Nanobody substitutions against SgcQ

The target is the SgcQ protein from the Terrabacteria group.

Target sequence: MNALERIFARPKPIIGMVHLPASPGWSRHRDGVTLDAVVDATRRDIEALQSGGVDGVMYCNEADLPYATRVGPEVPAFMAAVIARTAGGLSLPFGVNVLWDPVASLAVAAATGARWVREVMSGVFETDMGLLASDPAAIFAERARLGIVDCALFANIAPEFARSIAGRDVASRARGAAYFGFDALLVSGPMAGIAFEMSELRAAKEAAPGTPVLANTGVRPENVVEALRYADGAIVGTSLKVDGHIWNPVDPERVRRLVAAAGEVRGG

Starting nanobody, numbered sequentially along the chain: QLQLVESGGGLVQAGGSLRLSCTASGSGYNMGWFRQGPGKEREFVAYILGGSGIIYYADSVKGRFTISRDNAKNTLYLQMNSLKSEDTAVYYCAANRSLSSAVDVWGKGTRVTVSS

Computed backbone of the complex, before any changes:
């Protein structure tokens, strides 16, 4: 039984994003926005996602711009507080992502019981946040140290804002990540809202057929059927928002439309 | 506060060999080499992960360069064989903490010149 089968109630799960407003101390953090107000807005997003028919949700700090590869303690503290006050309203599994910081992501998972984390956890990349060289052995050891070995690791092998610089193509990165025991592999486009490359998604799945592969970024009703021919699921954020705008609330009608489109491939 | 000190640069004829060293003031780091040729942007050469020992090479150096590490001495090596004129560059040692992905510690560099 692979990680997706353990976590989700149906094959080819659709994971809807819960985008938090900027954490306290970050440039986009707005004065006067209370934790209570964030919790209320997050509950509304969660309800829109659940009522729209997603199979799981993932909290992330999308608005903490510009992204840092090592965040201050205010970020995981804020995310954990919001999760602690909103996860009780979920009938679905949830995951977490402190963007570009796998250690902070694992810390939030340990504090909240999240079923997975998403991050870049293997490979060497030139990114808009600087040069990254992930250490998978250290990431697996950190999961064990925190006592959360049942928290799945969703490794982004084709990350946003990034280019692999070690001369390894997507297939090679997928084989390596799968061999190390990452629970799922993600293939992304160049930034939020811009779609993955179909050829990379296919190459990853073909190289690592025993490991789930998820389409990440830019998933929308118009491409989800094609994506799910190769992918074992999808992570969807921007297209589920009011007017398709990443900073707006989740629109339940857009969620229903995406899920309905995906049902053609999922047999339902 | 990690400090990286490179050595071993010099002049070498094409087809020759050279070994670079980088001594680190501490442990617990992934380490590697980058280089900057005349008029070019800094480019990746090779990296070795401290925990797993996994090694990455740029395509342009695969089969010719070997990265290795002596953990007892906190010293990183780059063995450069079959050198070409396009390998002429300042070579920089670089590092990141095992639990931080950002490559943010840099040495001052050592110059390698490959003459024809």
């Amino acid at each position: 039984m692979n990680a997706l089968e353990r976590i989700f109630a149906r094959p080819k799960p659709i994971i809807g994003m819960v985008h938090l407003p900027a954490s306290p101390g970050w440039s986009r953090h707005r004065d006067g926005v209370t934790l209570d107000a964030v919790v209320d807005a997050t509950r509304r997003d969660i309800e829109a996602l659940q009522s729209g028919g997603v199979d799981g949700v993932m909290y992330c700090n999308e608005a903490d711009l510009p992204y840092a590869t090592r965040v201050g303690p205010e970020v995981p503290a804020f995310m954990a507080a919001v999760i602690a006050r909103t996860a009780g309203g979920l009938s679905l599994p949830f995951g977490v992502n402190v963007l570009w910081d796998p250690v902070a992501s694992l810390a939030v998972a340990a504090a909240t019981g999240a079923r997975w984390v998403r991050e870049v956890m293997s490979g060497v990349f030139e990114t808009d946040m600087g040069l990254l060289a992930s250490d998978p052995a250290a990431i697996f050891a950190e999961r064990a140290r925190l006592g959360i070995v049942d928290c799945a690791l969703f490794a982004n092998i084709a990350p946003e804002f990034a280019r692999s610089i070690a001369g390894r193509d997507v297939a090679s990165r997928a084989r390596g990540a799968a061999y190390f025991g990452f629970d799922a592999l993600l293939v992304s486009g160049p930034m939020a809202g811009i779609a993955f490359e179909m050829s990379e998604l296919r190459a990853a799945k073909e190289a690592a057929p025993g490991t789930p592969v998820l389409a990440n970024t830019g998933v929308r009703p118009e491409n989800v059927v094609e994506a799910l021919r190769y992918a074992d699921g999808a992570i969807v954020g921007t297209s589920l928002k009011v007017d398709g705008h990443i900073w707006n609330p989740v629109d339940p009608e857009r969620v229903r439309r995406l899920v309905a489109a995906a049902g053609e491939v999922r047999g339902g | 506060q990690l400090q990286l000190v490179e050595s071993g640069g010099g002049l070498v004829q094409a087809g020759g060999s050279l070994r670079l060293s980088c001594t680190a003031s501490g442990s617990g780091y992934n380490m590697g080499w980058f280089r900057q040729g005349p008029g070019k942007e800094r480019e990746f050469v090779a990296y070795i992960l401290g925990g797993s020992g996994i090694i990455y090479y740029a395509d342009s150096v695969k089969g010719r360069f070997t990265i290795s590490r002596d953990n007892a001495k906190n010293t990183l090596y780059l063995q450069m064989n079959s050198l070409k004129s396009e390998d002429t560059a300042v070579y920089y040692c670089a590092a990141n903490r095992s639990l931080s992905s950002a490559v943010d510690v840099w040495g001052k560099g050592t110059r390698v010149t490959v003459s024809s």

All structures and outcomes here are computed predictions, untested by experiment.

Round 1. What does tyrosine in place of the binder's Leu49 mean for target engagement?

Prediction: Probably weaker engagement. Leu49 only grazes target Ser134, Asp135 and Pro136, and the variant cannot be placed reliably. There may be too little room for an aromatic ring. The starting design remains the baseline.

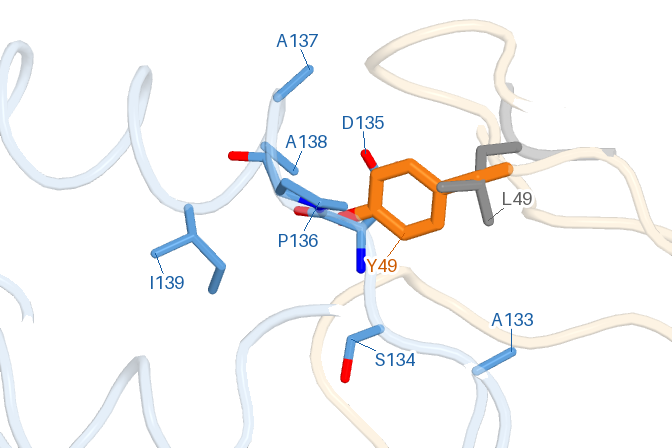
Tyrosine (orange) in place of Leu49 (gray), overlaid on the earlier pose beside target Ala133 to Ile139 (blue). These views use one predicted model apiece and draw its polar contacts as dashes; the text counts only contacts that most of the models share.

Round 2. Is the variant with glutamate in place of Arg97 going to bind worse?

Prediction: No, better. Arg97 has no lasting contact, whereas glutamate forms a salt bridge with target Arg70, plausibly turning repulsion into attraction. Binder Ser101 also gains a hydrogen bond to target Ser134, and binder Val103 settles against target Ala133. Glu97 joins the baseline.

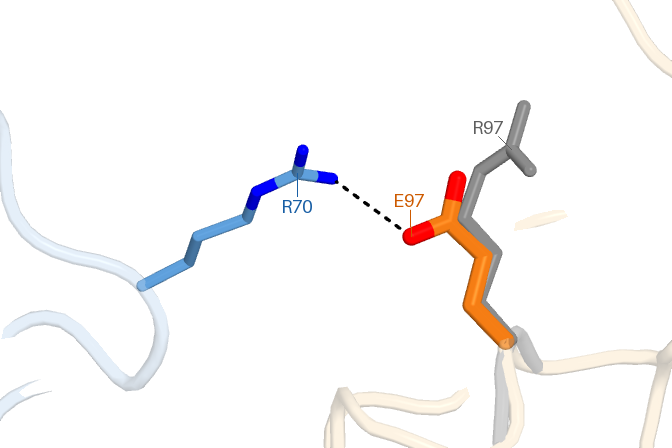
Glutamate in place of Arg97, with target Arg70.

Round 3. Could asparagine in place of Ser98 weaken the interaction?

Prediction: Unlikely; it should stay similar. Serine's hydrogen bond to target Asp135 gives way to packing against Asp135 and Ala138, apparently an even trade. The baseline keeps serine.

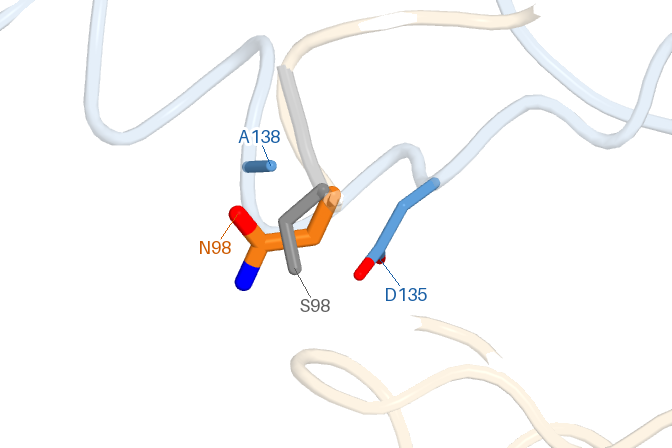
Asparagine in place of Ser98, with target Asp135 and Ala138.

Round 4. With serine in place of Asn96, does the binder attach better?

Prediction: No, far less well. Asn96 hydrogen-bonds to the backbone of target Ala133, and the variant finds no convincing position. Serine is also polar but is probably too short to reach. Asn96 stays.

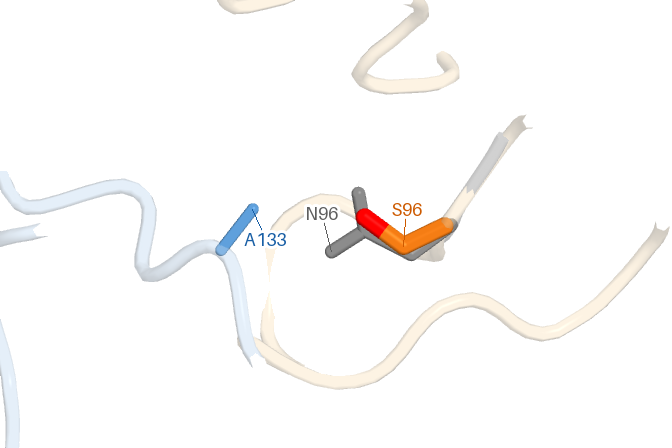
Serine in place of Asn96, overlaid on the earlier pose beside target Ala133.

Round 5. What do glutamine in place of Leu49 and lysine in place of Gly51 do to binding?

Prediction: They impair it severely. In the baseline, Leu49 rests against target Asp135 and Gly51 brushes it, while the variant's placement is uncertain. Lost leucine packing or crowding by lysine could be responsible, but their effects cannot be separated. Neither is kept.

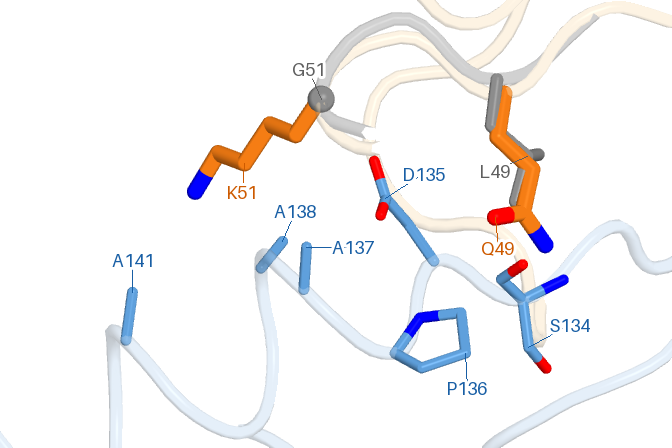
Glutamine in place of Leu49 and lysine in place of Gly51, overlaid on the earlier pose near target Ser134 to Ala138.

Round 6. Suppose threonine is introduced in place of Ala102. What happens to binding?

Prediction: Probably little change. Alanine lightly touches target Thr69, Leu131 and Leu132. Threonine's hydroxyl adds a hydrogen bond to Thr69, but binder Ser101 loses its bond to target Ser134, and binder Val103 loses packing against target Leu132 and Ala133. These changes may cancel, and the baseline stands.

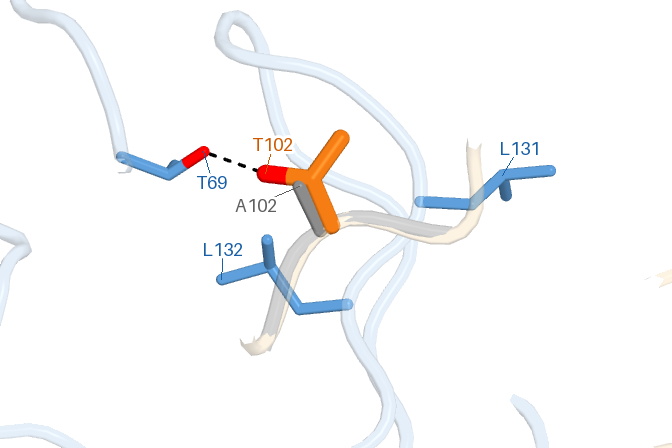
Threonine in place of Ala102, with target Thr69, Leu131 and Leu132.

Round 7. What is the consequence of tryptophan in place of Asn96 for engagement?

Prediction: Probably much weaker engagement. The amide that bonds to the backbone of target Ala133 is gone, and no dependable complex emerges. Since both a smaller and a larger side chain fare badly, asparagine's particular reach and hydrogen bonding seem to matter. It stays.

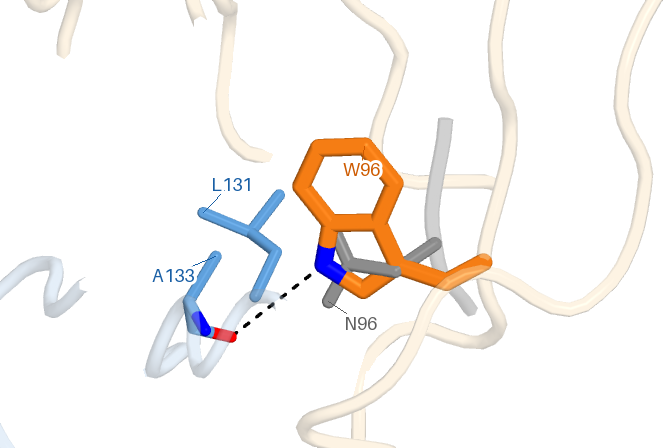
Tryptophan in place of Asn96, with target Leu131 and Ala133.

Round 8. Will the variant with phenylalanine in place of Ser98 bind worse?

Prediction: No, about equally. The ring gives up serine's hydrogen bond to target Asp135 and only skims Asp135 and Ala138. Binder Phe44 and Val103 also lose packing against target Val124 and Ala133, respectively. The serine bond appears dispensable, though the baseline is unchanged.

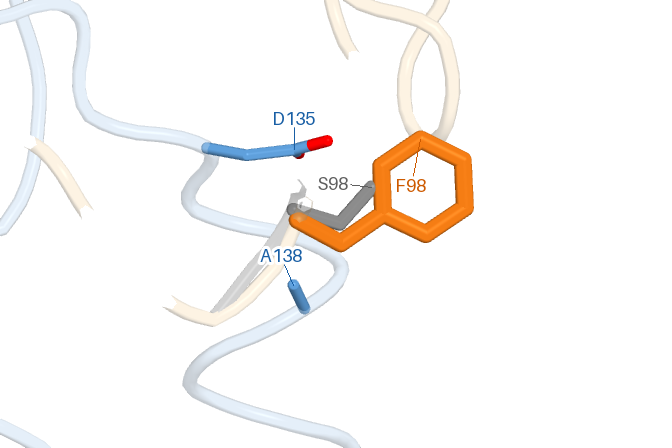
Phenylalanine in place of Ser98, with target Asp135 and Ala138.

Round 9. Could methionine in place of Ser52 weaken the interaction?

Prediction: Yes, it likely weakens it greatly. Ser52 makes only glancing contact with target Asp135 and Ala137, yet the variant has no trustworthy placement. Those contacts do not explain so large a loss, though a long, nonpolar side chain may fit poorly here. Ser52 stays.

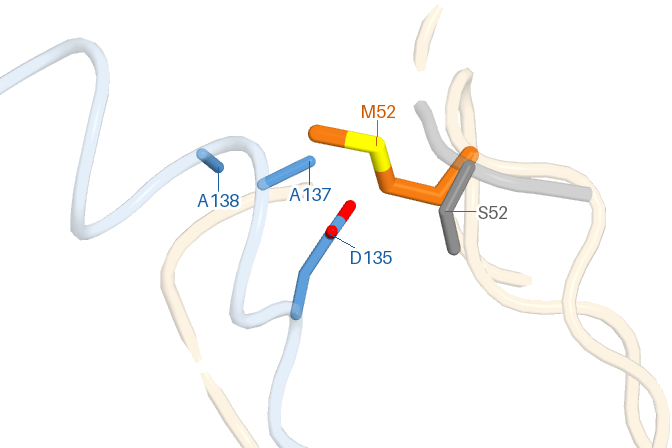
Methionine in place of Ser52, overlaid on the earlier pose beside target Asp135, Ala137 and Ala138.

Round 10. Does threonine in place of Ser101 make the binder attach better?

Prediction: No, about as before. Both residues pack against target Leu132 and share a backbone hydrogen bond with target Ala133. Threonine trades the hydrogen bond to target Ser134 for packing against it and target Pro102, while binder Phe44 and Val103 lose some packing. The baseline keeps serine.

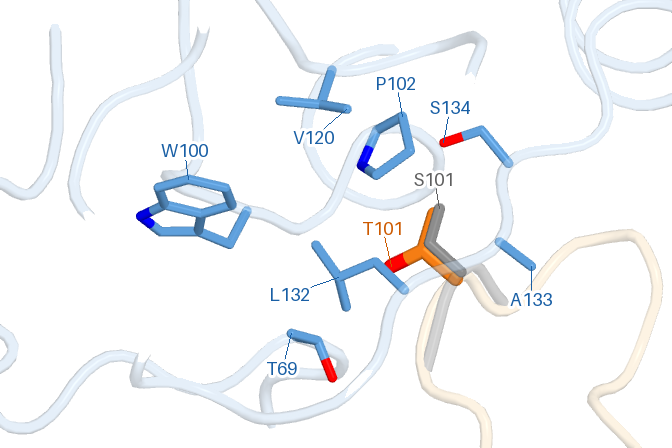
Threonine in place of Ser101, with target residues including Pro102, Leu132, Ala133 and Ser134.

Round 11. How do leucine in place of Tyr47 and phenylalanine in place of Ser101 affect binding?

Prediction: They impair it greatly. Tyr47 lies against target Ala133, and Ser101 holds target Leu132 to Ser134. The variant cannot be positioned with confidence. Removing one ring may leave a gap, and adding the other may cause crowding, but neither effect is isolated. Both are dropped.

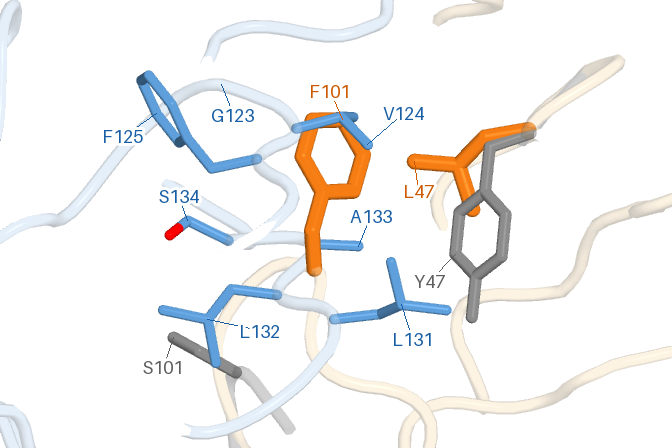
Leucine in place of Tyr47 and phenylalanine in place of Ser101, overlaid on the earlier pose near target Gly123 to Phe125 and Leu131 to Ser134.

Round 12. Suppose the binder carries isoleucine in place of its Val103. What happens to binding?

Prediction: It likely improves. Isoleucine keeps valine's backbone hydrogen bond with target Leu131 and its packing along Leu131 to Ala133, while binder Ser98 loses its bond to target Asp135. The contacts do not explain the gain, but the extra carbon may cover this hydrophobic stretch better. Ile103 enters the baseline.

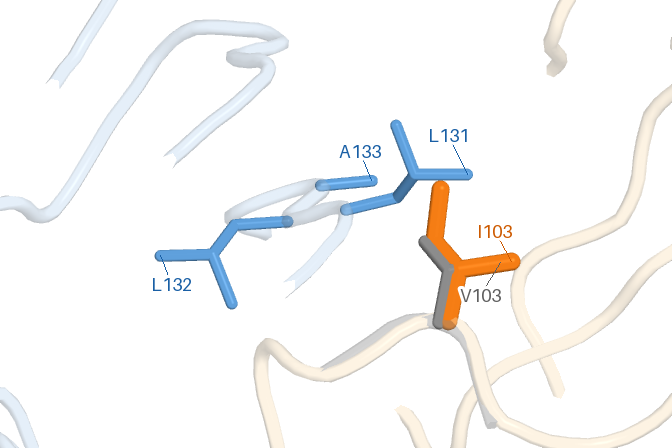
Isoleucine in place of binder Val103, with target Leu131, Leu132 and Ala133.

Round 13. What does proline in place of Ser98 mean for engagement?

Prediction: Probably stronger engagement. Serine now only brushes target Asp135 and Ala138, whereas proline sits against Asp135, although binder Gly51 loses its backbone hydrogen bond to that residue. Asparagine also packs here without benefit, so proline may help by stiffening the loop. Pro98 is carried forward.

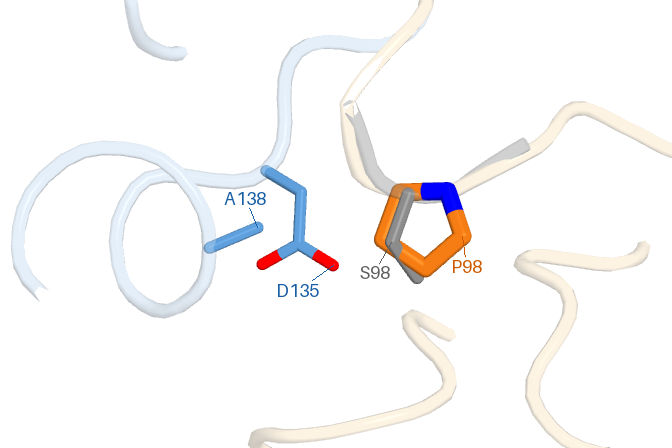
Proline in place of Ser98, with target Asp135 and Ala138.

Round 14. Is the variant with threonine in place of Ile54 and valine in place of Ile103 going to bind worse?

Prediction: Yes, worse. Ile54 packs against target Phe180, while the smaller, polar threonine only grazes Phe180 and Arg168. Valine keeps the backbone bond to target Leu131 but loses contact with Ala133. Round 12 suggests valine contributes to the loss, leaving threonine's share unknown. Both isoleucines stay.

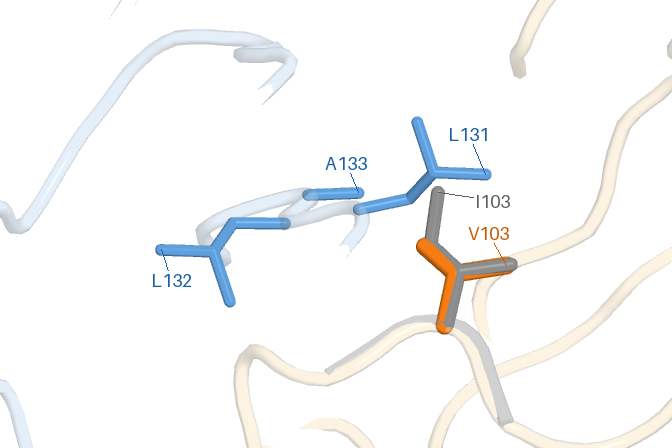
Valine in place of Ile103, with target Leu131, Leu132 and Ala133.

Round 15. Could glutamine in place of Ser100 and leucine in place of Ala102 weaken the interaction?

Prediction: Unlikely; they should strengthen it. Glutamine lies against target Arg70, replacing serine's hydrogen bond to it. Leucine packs against target Gly130 and Leu132, where alanine makes little contact, and binder Gly51 regains its bond to target Asp135. Added hydrophobic contact may help, but the credit belongs to the pair. Both join the baseline.

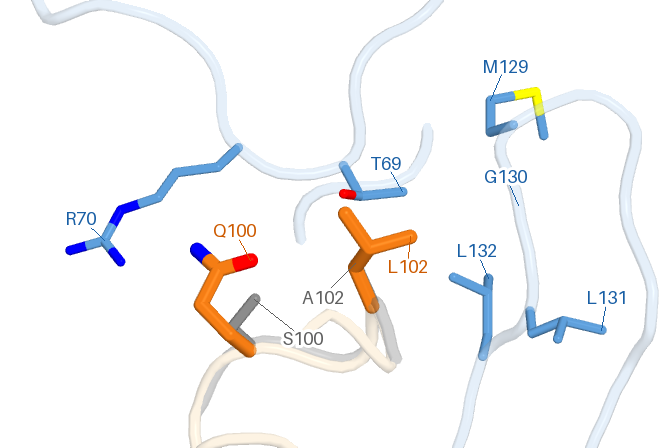
Glutamine in place of Ser100 and leucine in place of Ala102, with target Thr69, Arg70 and Met129 to Leu132.

Round 16. With proline in place of Ser101, does the binder attach better?

Prediction: No, about as before. Proline adds contact with target Pro102 and retains both the packing against target Leu132 and the backbone bond with Ala133, presumably through its carbonyl. Binder Ser52, Leu99 and Gln100 gain interactions with target Asp135, Ile139 and Arg70, respectively, while binder Asn30 loses contact with Asp135. Ser101 stays.

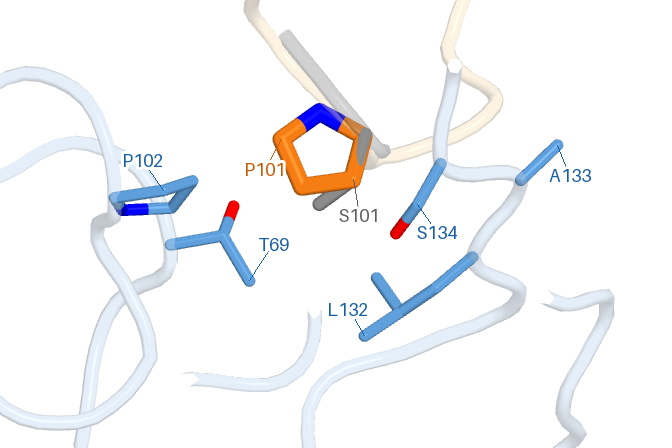
Proline in place of Ser101, with target Thr69, Pro102 and Leu132 to Ser134.

The best design carries Glu97, Pro98, Gln100, Leu102 and Ile103. It is predicted to bind far better than the start, with a confidently modelled interface.

Final sequence: QLQLVESGGGLVQAGGSLRLSCTASGSGYNMGWFRQGPGKEREFVAYILGGSGIIYYADSVKGRFTISRDNAKNTLYLQMNSLKSEDTAVYYCAANEPLQSLIDVWGKGTRVTVSS

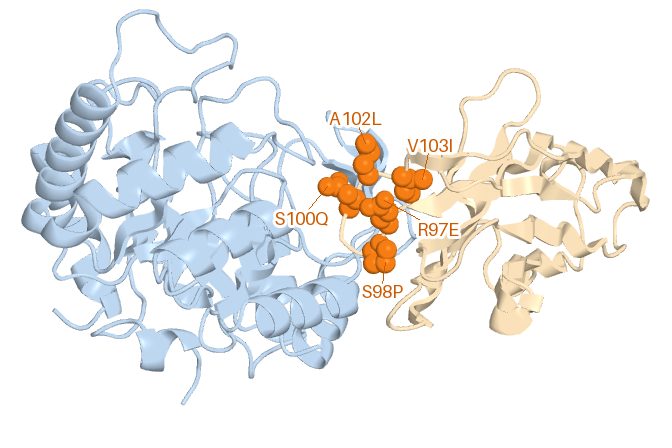
The final complex, with the target pale blue, the binder pale orange and side chains that differ from the start as orange spheres.

The predictions favor a binder that follows the target strand from Gly130 to Ala133. Binder positions 101 and 103 supply backbone hydrogen bonds, Asn96 supplies a side-chain bond, and Phe34, Tyr47, Leu102, Ile103 and Trp106 provide hydrophobic cover. Around this core, they favor glutamate at binder position 97 facing target Arg70, proline at 98 and a compact residue at 101. Binder Phe44, Ile54, Tyr56 and Leu99 extend the packing, though none is tested alone.

The predictions argue against replacing the binder's Asn96, or putting bulkier side chains at its positions 49 and 52 near target Asp135. They also disfavor Gln49 with Lys51, Leu47 with Phe101, and Thr54 with Val103 in the binder, each judged as a pair.